Target, the PDK1-type PH domain-containing protein from Chloropicon primus: MAHSAGSEYLKGVLEDGEAVVRFGEVTKRKAGIATGAFTCQKRLLVLTSKPRLLYFCVDSKVFKGELDEVVTCYKKTETKFVVKTTKKERIFETGEDTGDQSADAWCTQIRFDFAGTEHYGSRY

Starting nanobody binder, numbered sequentially: EVQLVESGGGLVQAGGSLRLFCAASGFTVSDYIMAWLRQAPGKRREWVALILPDGKIYYADSVKDRFTISRDNAKNTVSLQMNSLKPEDTAIYFCARDDGTLNILWGQGTQVTVSS

Co-folded model of the target and the binder:
């Protein structure tokens, strides 16, 4: 797999002891294209054991950012899911893939992992 | 009052089968996403199978075609049929309710041990 969760994508981004839990290609749609010629940006979305949701540009393998302070995640359509943070919402599109790369599977995994992480003065 | 209780775990030989049951009380299983997850020694808990209110089902690739999740609305239970078991399937298996928020209801877990 060209995007394996190997060290090259993640070098310098993961903390000591932080492991990859799940990853997969998703598409982030850019708004503002009036002609219907949408510019879609492929991302590698990575869920880690901390947990963190990290995303990388697939083509350049450059780290693009982290979705911090996840509030919830939900399916918008059969192929789209939303990750809501305290700051904003982001919409990701999956392919027609089934199993653990579906929008339902991504959302459920994110909800399970972010619900189970608290430990300090966790948010309940 | 609201709770999930797993049962049916045990010791089984590789290649064998086992069926897990999850009994729910205090809510209707068909109104929620219901899931089976597992935690192997020294590893994080991972989801295995999901069944949605509309009946849509998802499996992790590692168990696809070997495990079957089903729901019995009359008994208010969710079950997991596990066939062709491998030593790698050894874990504590948990039933969970996902209500679409970060508030997950967990059962206590049931041990499955697959010997070679």
């Amino acid at each position: 797999m060209a995007h394996s969760a190997g060290s090259e994508y993640l070098k310098g981004v993961l903390e000591d002891g932080e492991a990859v839990v799940r990853f997969g290609e998703v598409t982030k749609r850019k708004a503002g294209i009036a002609t219907g010629a949408f510019t879609c940006q492929k991302r590698l979305l990575v869920l880690t054991s901390k947990p963190r949701l990290l995303y990388f540009c697939v083509d350049s393998k450059v780290f693009k950012g982290e979705l911090d302070e996840v509030v919830t995640c939900y399916k918008k359509t059969e192929t789209k899911f939303v990750v809501k943070t305290t700051k904003k919402e982001r919409i990701f599109e999956t392919g027609e893939d089934t199993g653990d790369q579906s929008a339902d599977a991504w959302c459920t995994q994110i909800r399970f992992d972010f619900a189970g992480t608290e430990h300090y003065g966790s948010r309940y | 009052e609201v709770q999930l209780v797993e049962s049916g775990g045990g010791l089984v030989q590789a290649g064998g089968s086992l069926r897990l049951f999850c009994a729910a009380s205090g809510f209707t299983v068909s109104d929620y996403i219901m899931a089976w997850l597992r935690q192997a020694p020294g590893k994080r808990r991972e989801w295995v199978a999901l069944i949605l209110p509309d009946g849509k089902i998802y499996y992790a690739d590692s168990v696809k075609d070997r495990f079957t999740i089903s729901r019995d609305n009359a008994k208010n239970t969710v079950s997991l049929q596990m066939n062709s078991l491998k030593p790698e399937d050894t874990a504590i298996y948990f039933c969970a309710r996902d209500d679409g928020t970060l508030n997950i209801l967990w059962g206590q877990g049931t041990q499955v041990t697959v010997s070679s």

All structures and outcomes here are computed predictions, and real binding may differ.

## Variant 1

Binder Leu52 touches target Asp104, while binder Lys56 forms a salt bridge with target Glu78, near target Lys75. What happens with tyrosine in place of Leu52 and threonine in place of Lys56?

Result: The variant scores far below the starting design, our first reference. It cannot be placed reliably; losing the salt bridge may contribute.

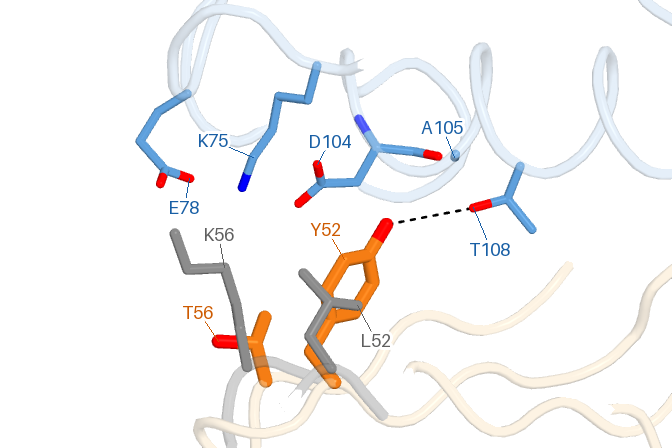
Tyr52 and Thr56 (orange, old side chains gray) with target Lys75, Glu78 and Asp104 (blue). The close-ups each come from a single predicted structure, whose polar contacts are dashed; the text follows the consensus of the predictions, so the two can differ.

## Variant 2

Binder Gly100 makes a backbone hydrogen bond to target Thr72. What about asparagine in place of Gly100, plus proline in place of Leu52, beside target Asp104?

Result: Predicted affinity falls. The pose is uncertain, but both substitutions restrict the backbone and could distort their loops.

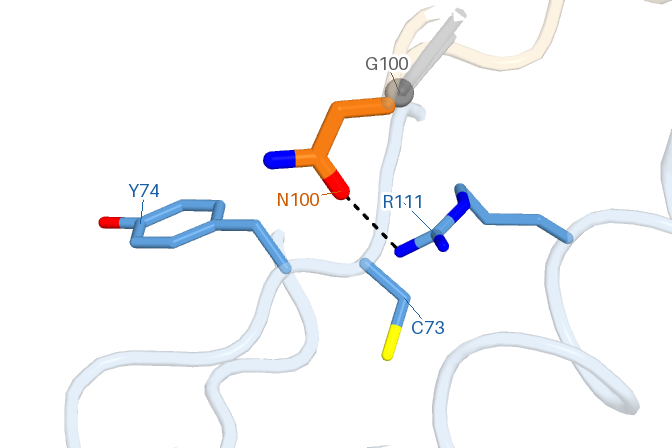
Asn100 with target Cys73, Tyr74 and Arg111.

## Variant 3

Binder Ile104 rests on target Phe112. How does valine in place of Ile104 fare alongside lysine in place of Gly100, the partner of target Thr72?

Result: The variant is predicted to bind worse. No dependable pose emerges to explain why.

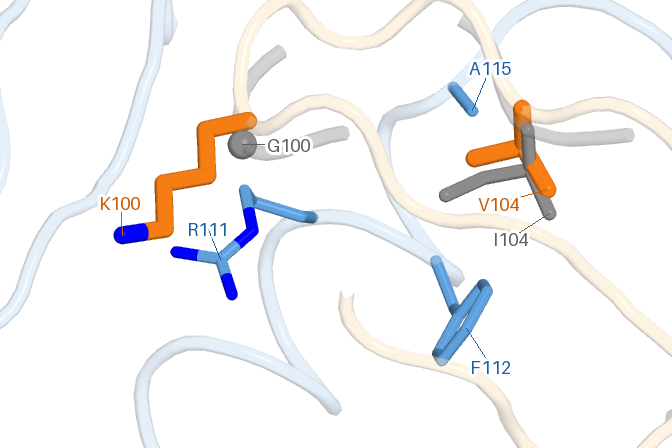
Val104 and Lys100 with target Arg111, Phe112 and Ala115.

## Variant 4

Binder Leu50 and Ile104 touch target Thr108 and Phe112, respectively. What follows from arginine in place of Leu50 and leucine in place of Ile104?

Result: Predicted affinity falls sharply. The geometry is unresolved, though burying arginine's charge could be costly.

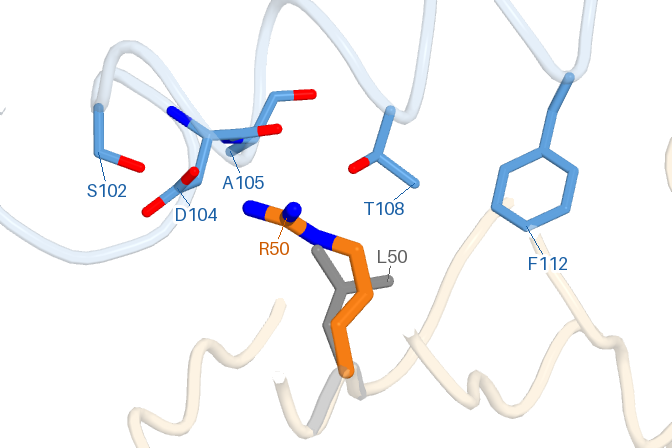
Arg50, overlaid on the reference pose, with target Asp104, Thr108 and Phe112.

## Variant 5

Binder Leu102 contacts target Val71, Thr72, Arg111, Phe114 and Ala115. What about tyrosine in place of Leu102, with phenylalanine in place of Leu52, beside target Asp104?

Result: This variant scores above the reference and replaces it. The pose shifts, with Phe52 still against target Asp104. Tyr102 touches target Val71 and Thr72 and hydrogen-bonds to target Lys84 and, through backbone, Tyr120. Binder Gly100 and Thr101 gain backbone bonds to target Arg111 and Thr72. These bonds may anchor the binder's CDR3 loop, but neither substitution is isolated.

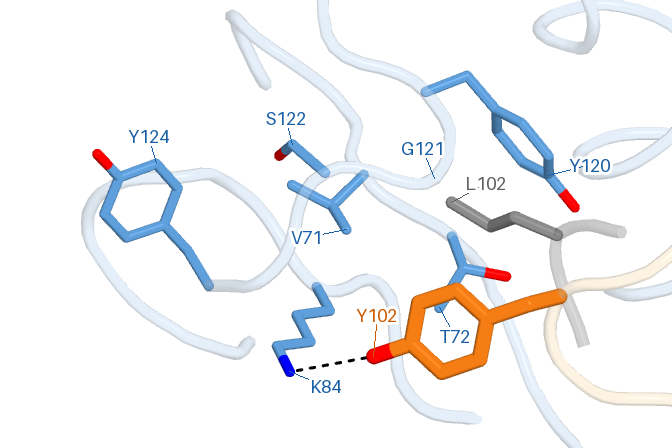
Tyr102 with target Val71, Thr72, Lys84 and Tyr120, the old binder overlaid on the new pose.

## Variant 6

Binder Phe52 meets target Asp104, and binder Tyr58 lies against target Asp100 and Ala105. What do threonine in place of Phe52 and histidine in place of Tyr58 do?

Result: The pair scores far below the reference, with no clear placement. Smaller side chains may cover the target less well.

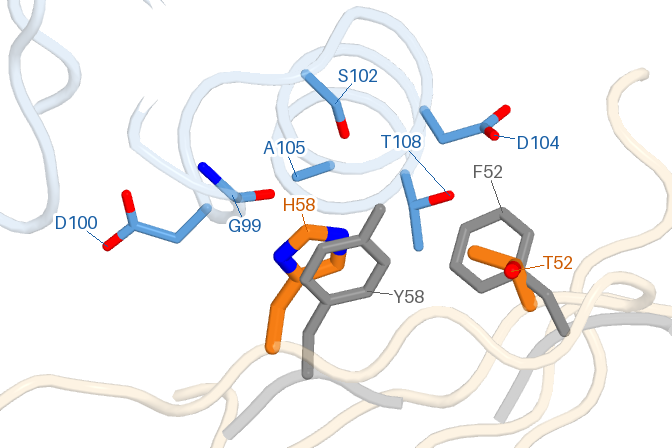
Thr52 and His58 with target Asp100, Asp104 and Ala105.

## Variant 7

Binder Lys56 now only grazes target Glu78 and Asp104. What if arginine in place of Lys56 accompanies threonine in place of Phe52?

Result: Predicted binding is much worse, and the pose is unreliable. Since arginine keeps the charge, losing the ring against target Asp104 is a plausible cause.

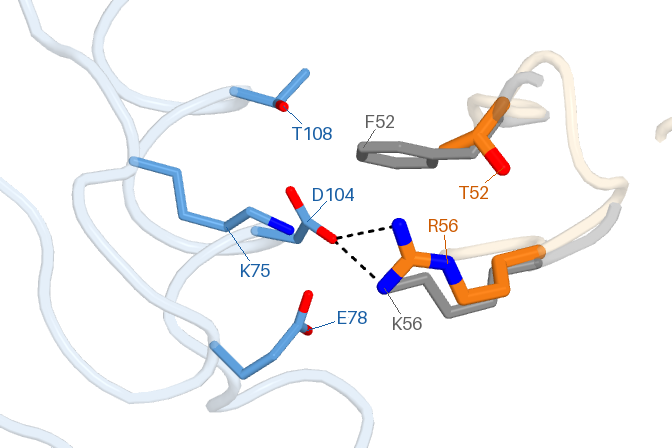
Arg56 and Thr52 with target Lys75, Glu78 and Asp104.

## Variant 8

What does aspartate in place of binder Lys56, near target Glu78 and Asp104, do alone?

Result: Predicted affinity falls steeply. Repulsion from those acidic residues seems likely, although no trustworthy pose confirms it.

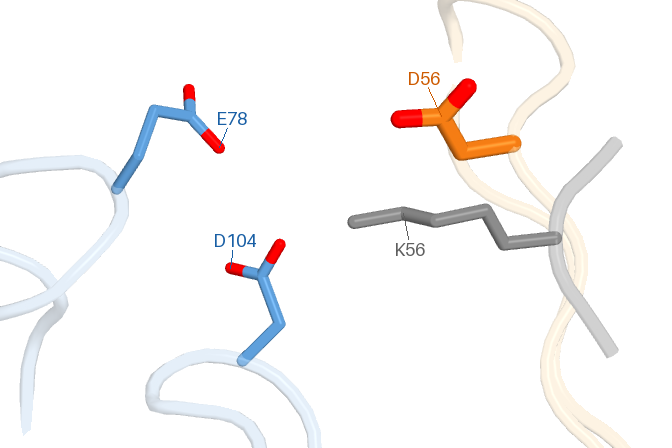
Asp56 with target Glu78 and Asp104.

## Variant 9

Binder Ile104 now touches both Arg111 and Phe112 of the target. How does valine in place of Ile104 fare by itself?

Result: It scores far below the reference and yields no settled pose. Valine is one carbon smaller, so it may leave a packing gap.

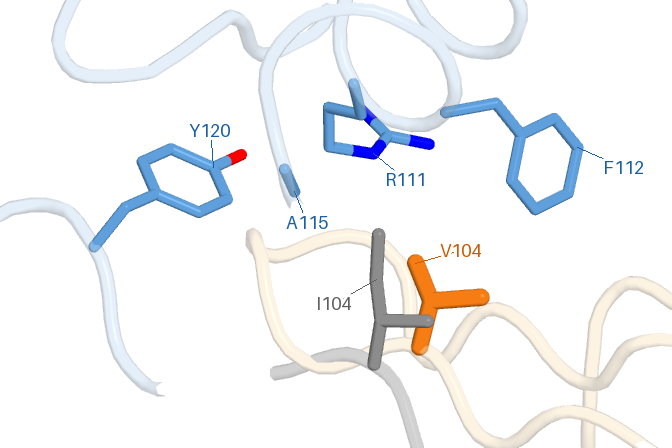
Val104 with target Arg111 and Phe112.

## Variant 10

Binder Ile33, in CDR1, brushes target Thr108 and Arg111. What happens with arginine in place of Ile33?

Result: The variant is predicted to bind far worse. Its placement is uncertain, but crowding or repulsion near target Arg111 could be responsible.

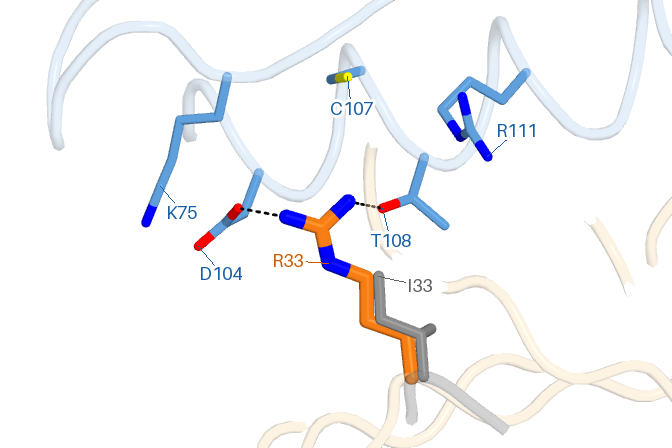
Arg33 with target Lys75, Thr108 and Arg111.

## Variant 11

Binder Asp98 forms a salt bridge with target Arg111 and touches target Phe112. What about threonine in place of Asp98, plus valine in place of Tyr58, which contacts target Asp100 and Ala105?

Result: Predicted affinity falls a long way, leaving no credible pose. Losing the charge, the ring or both may matter.

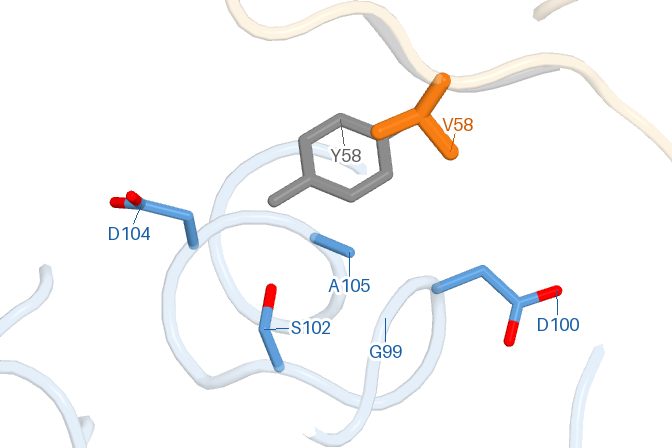
Val58, overlaid on the reference pose, with target Asp100, Asp104 and Ala105.

## Variant 12

Binder Asp31 has no lasting target contact, while binder Thr101 makes a backbone hydrogen bond to target Thr72. What do serine in place of Asp31 and arginine in place of Thr101 bring?

Result: Predicted affinity rises, and both substitutions enter the reference. Arg101 keeps that bond, adds another to target Tyr120 and lies against target Tyr74. Binder Lys56 regains its salt bridge. Ser31 stays out of steady contact, making arginine the likelier contributor.

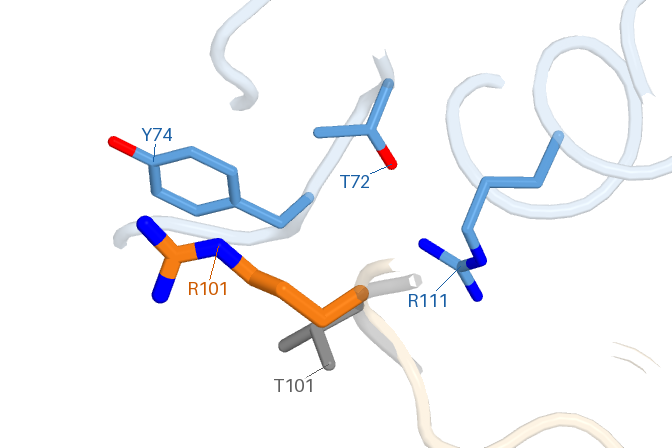
Arg101 with target Thr72, Tyr74 and Arg111.

## Variant 13

Binder Phe52 touches target Asp104, and binder Asp98 pairs with target Arg111. What follows from proline in place of Phe52 and glutamate in place of Asp98?

Result: The variant scores far below the reference, with its pose in doubt. Proline may distort CDR2, or the longer acid may fit poorly.

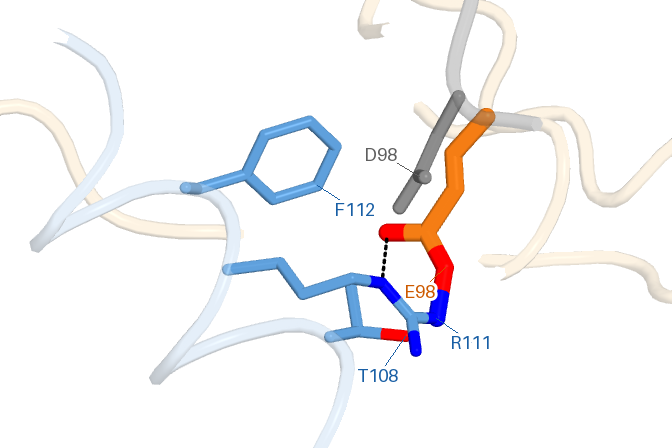
Glu98 with target Thr108, Arg111 and Phe112.

## Variant 14

Binder Tyr58 now touches target Gly99 and hydrogen-bonds to target Asp104. What about lysine in place of Tyr58, with valine in place of Ile33, which skims target Thr108 and Arg111?

Result: Predicted binding is far worse. Neither new residue holds a contact, suggesting that flexible lysine cannot replace the ring, even near acidic residues.

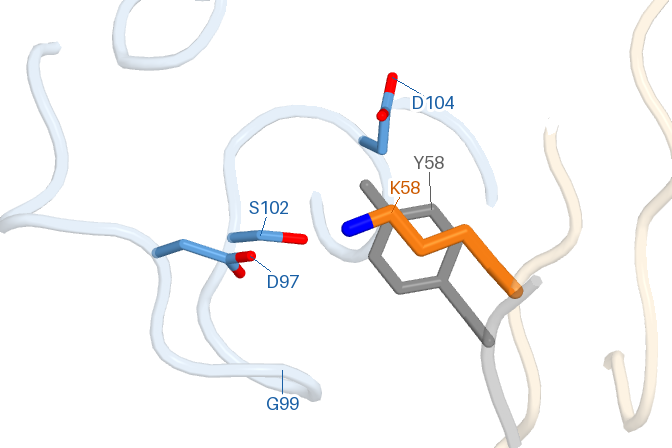
Lys58 with target Gly99, Ser102 and Asp104.

## Variant 15

Binder Tyr102 touches target Val71, Thr72, Gly121 and Arg123, and hydrogen-bonds to target Lys84 and Tyr120. What does phenylalanine in place of Tyr102 do?

Result: Predicted affinity falls. Both bonds disappear, the ring settles toward target Arg111, Phe114 and His119, and binder Arg101 loses contacts. The hydroxyl probably helps position the loop.

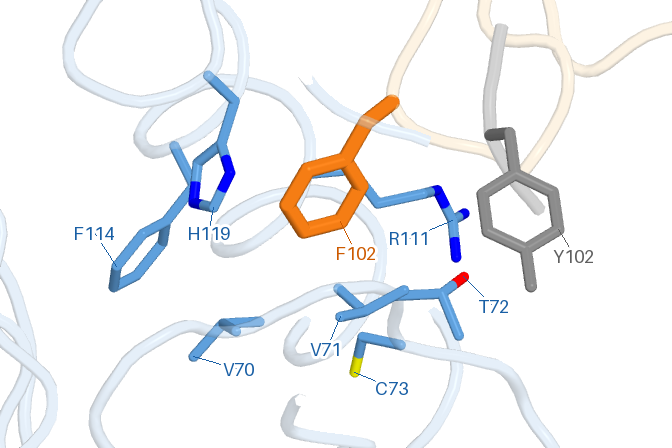
Phe102 with target Val71, Arg111, Phe114 and His119.

## Variant 16

Binder Leu50 sits against target Thr108. What happens with proline in place of Leu50?

Result: The variant is predicted to bind better and becomes the reference. Pro50 keeps the contact, binder Trp47 and Phe52 also reach target Thr108, and Trp47 gains target Ala105. Compact proline may let these rings close in, outweighing binder Tyr58's lost bond to target Asp104.

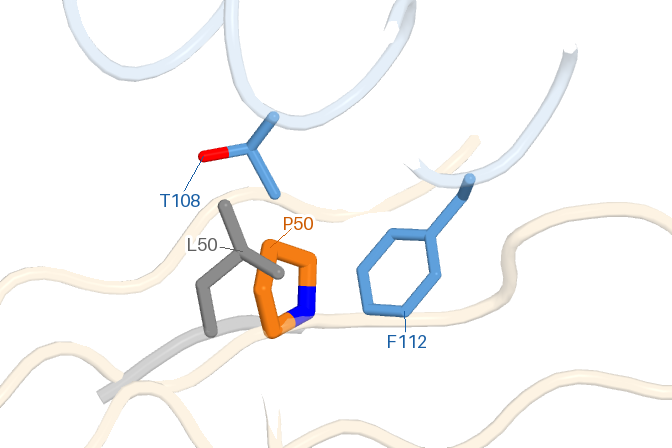
Pro50 with target Thr108 and Phe112.

## Variant 17

Binder Tyr102 bonds to target Lys84, while binder Ile104 spans target Arg111 and Phe112. How do glutamine in place of Tyr102 and leucine in place of Ile104 fare?

Result: They score below the reference. Gln102 touches target Thr72, Tyr120 and Gly121 but lacks the Lys84 bond, and Leu104 retains only target Phe112. Either loss could contribute.

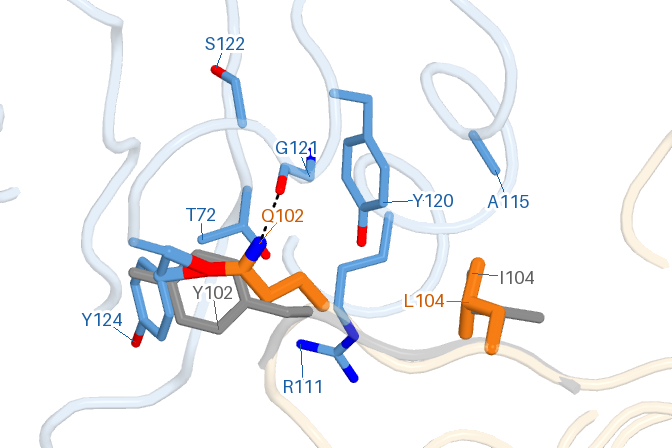
Gln102 and Leu104 with target Thr72, Arg111 and Tyr120.

## Variant 18

Binder Arg101 rests on target Tyr74 and makes backbone bonds to target Thr72 and Tyr120. What about glycine in place of Arg101?

Result: Predicted affinity falls. Those bonds survive, but the Tyr74 contact goes, as does binder Gly100's bond to target Arg111. The long side chain probably supplies packing and steadies the loop.

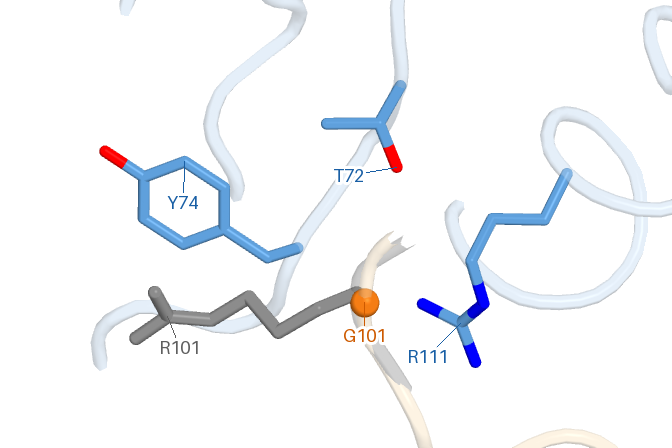
Gly101 with target Thr72, Tyr74 and Arg111.

## What the predictions favor

The best design is variant 16, carrying Ser31, Pro50, Phe52, Arg101 and Tyr102. It scores far above the start, with moderate confidence in its predicted interface.

Final sequence: EVQLVESGGGLVQAGGSLRLFCAASGFTVSSYIMAWLRQAPGKRREWVAPIFPDGKIYYADSVKDRFTISRDNAKNTVSLQMNSLKPEDTAIYFCARDDGRYNILWGQGTQVTVSS

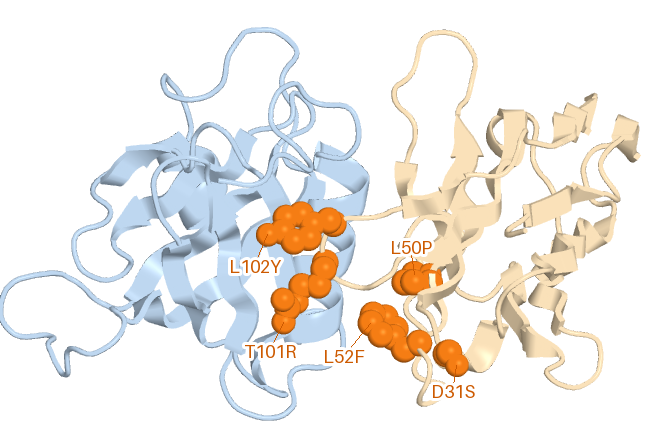
The final complex, with the target pale blue, the binder pale orange and substituted side chains as orange spheres.

The predictions favor surrounding target Phe112 with nonpolar binder residues: Ala35, Leu37, Ala96, Ile104 and Trp106. Beside them, acidic binder Asp98 pairs with target Arg111. Along the same target helix, Thr108 suits compact binder Pro50 with aromatic Trp47 and Phe52, while binder Tyr58 covers the adjoining target loop. In CDR3, the favored residues are long Arg101 against target Tyr74 and Tyr102, whose hydroxyl can bond to target Lys84.

On the binder, the predictions argue against arginine at 33, aspartate at 56, glycine at 101, phenylalanine at 102 and valine at 104. Replacing Phe52, Tyr58, Asp98 or Gly100 also looks unfavorable, though that evidence comes only from paired substitutions.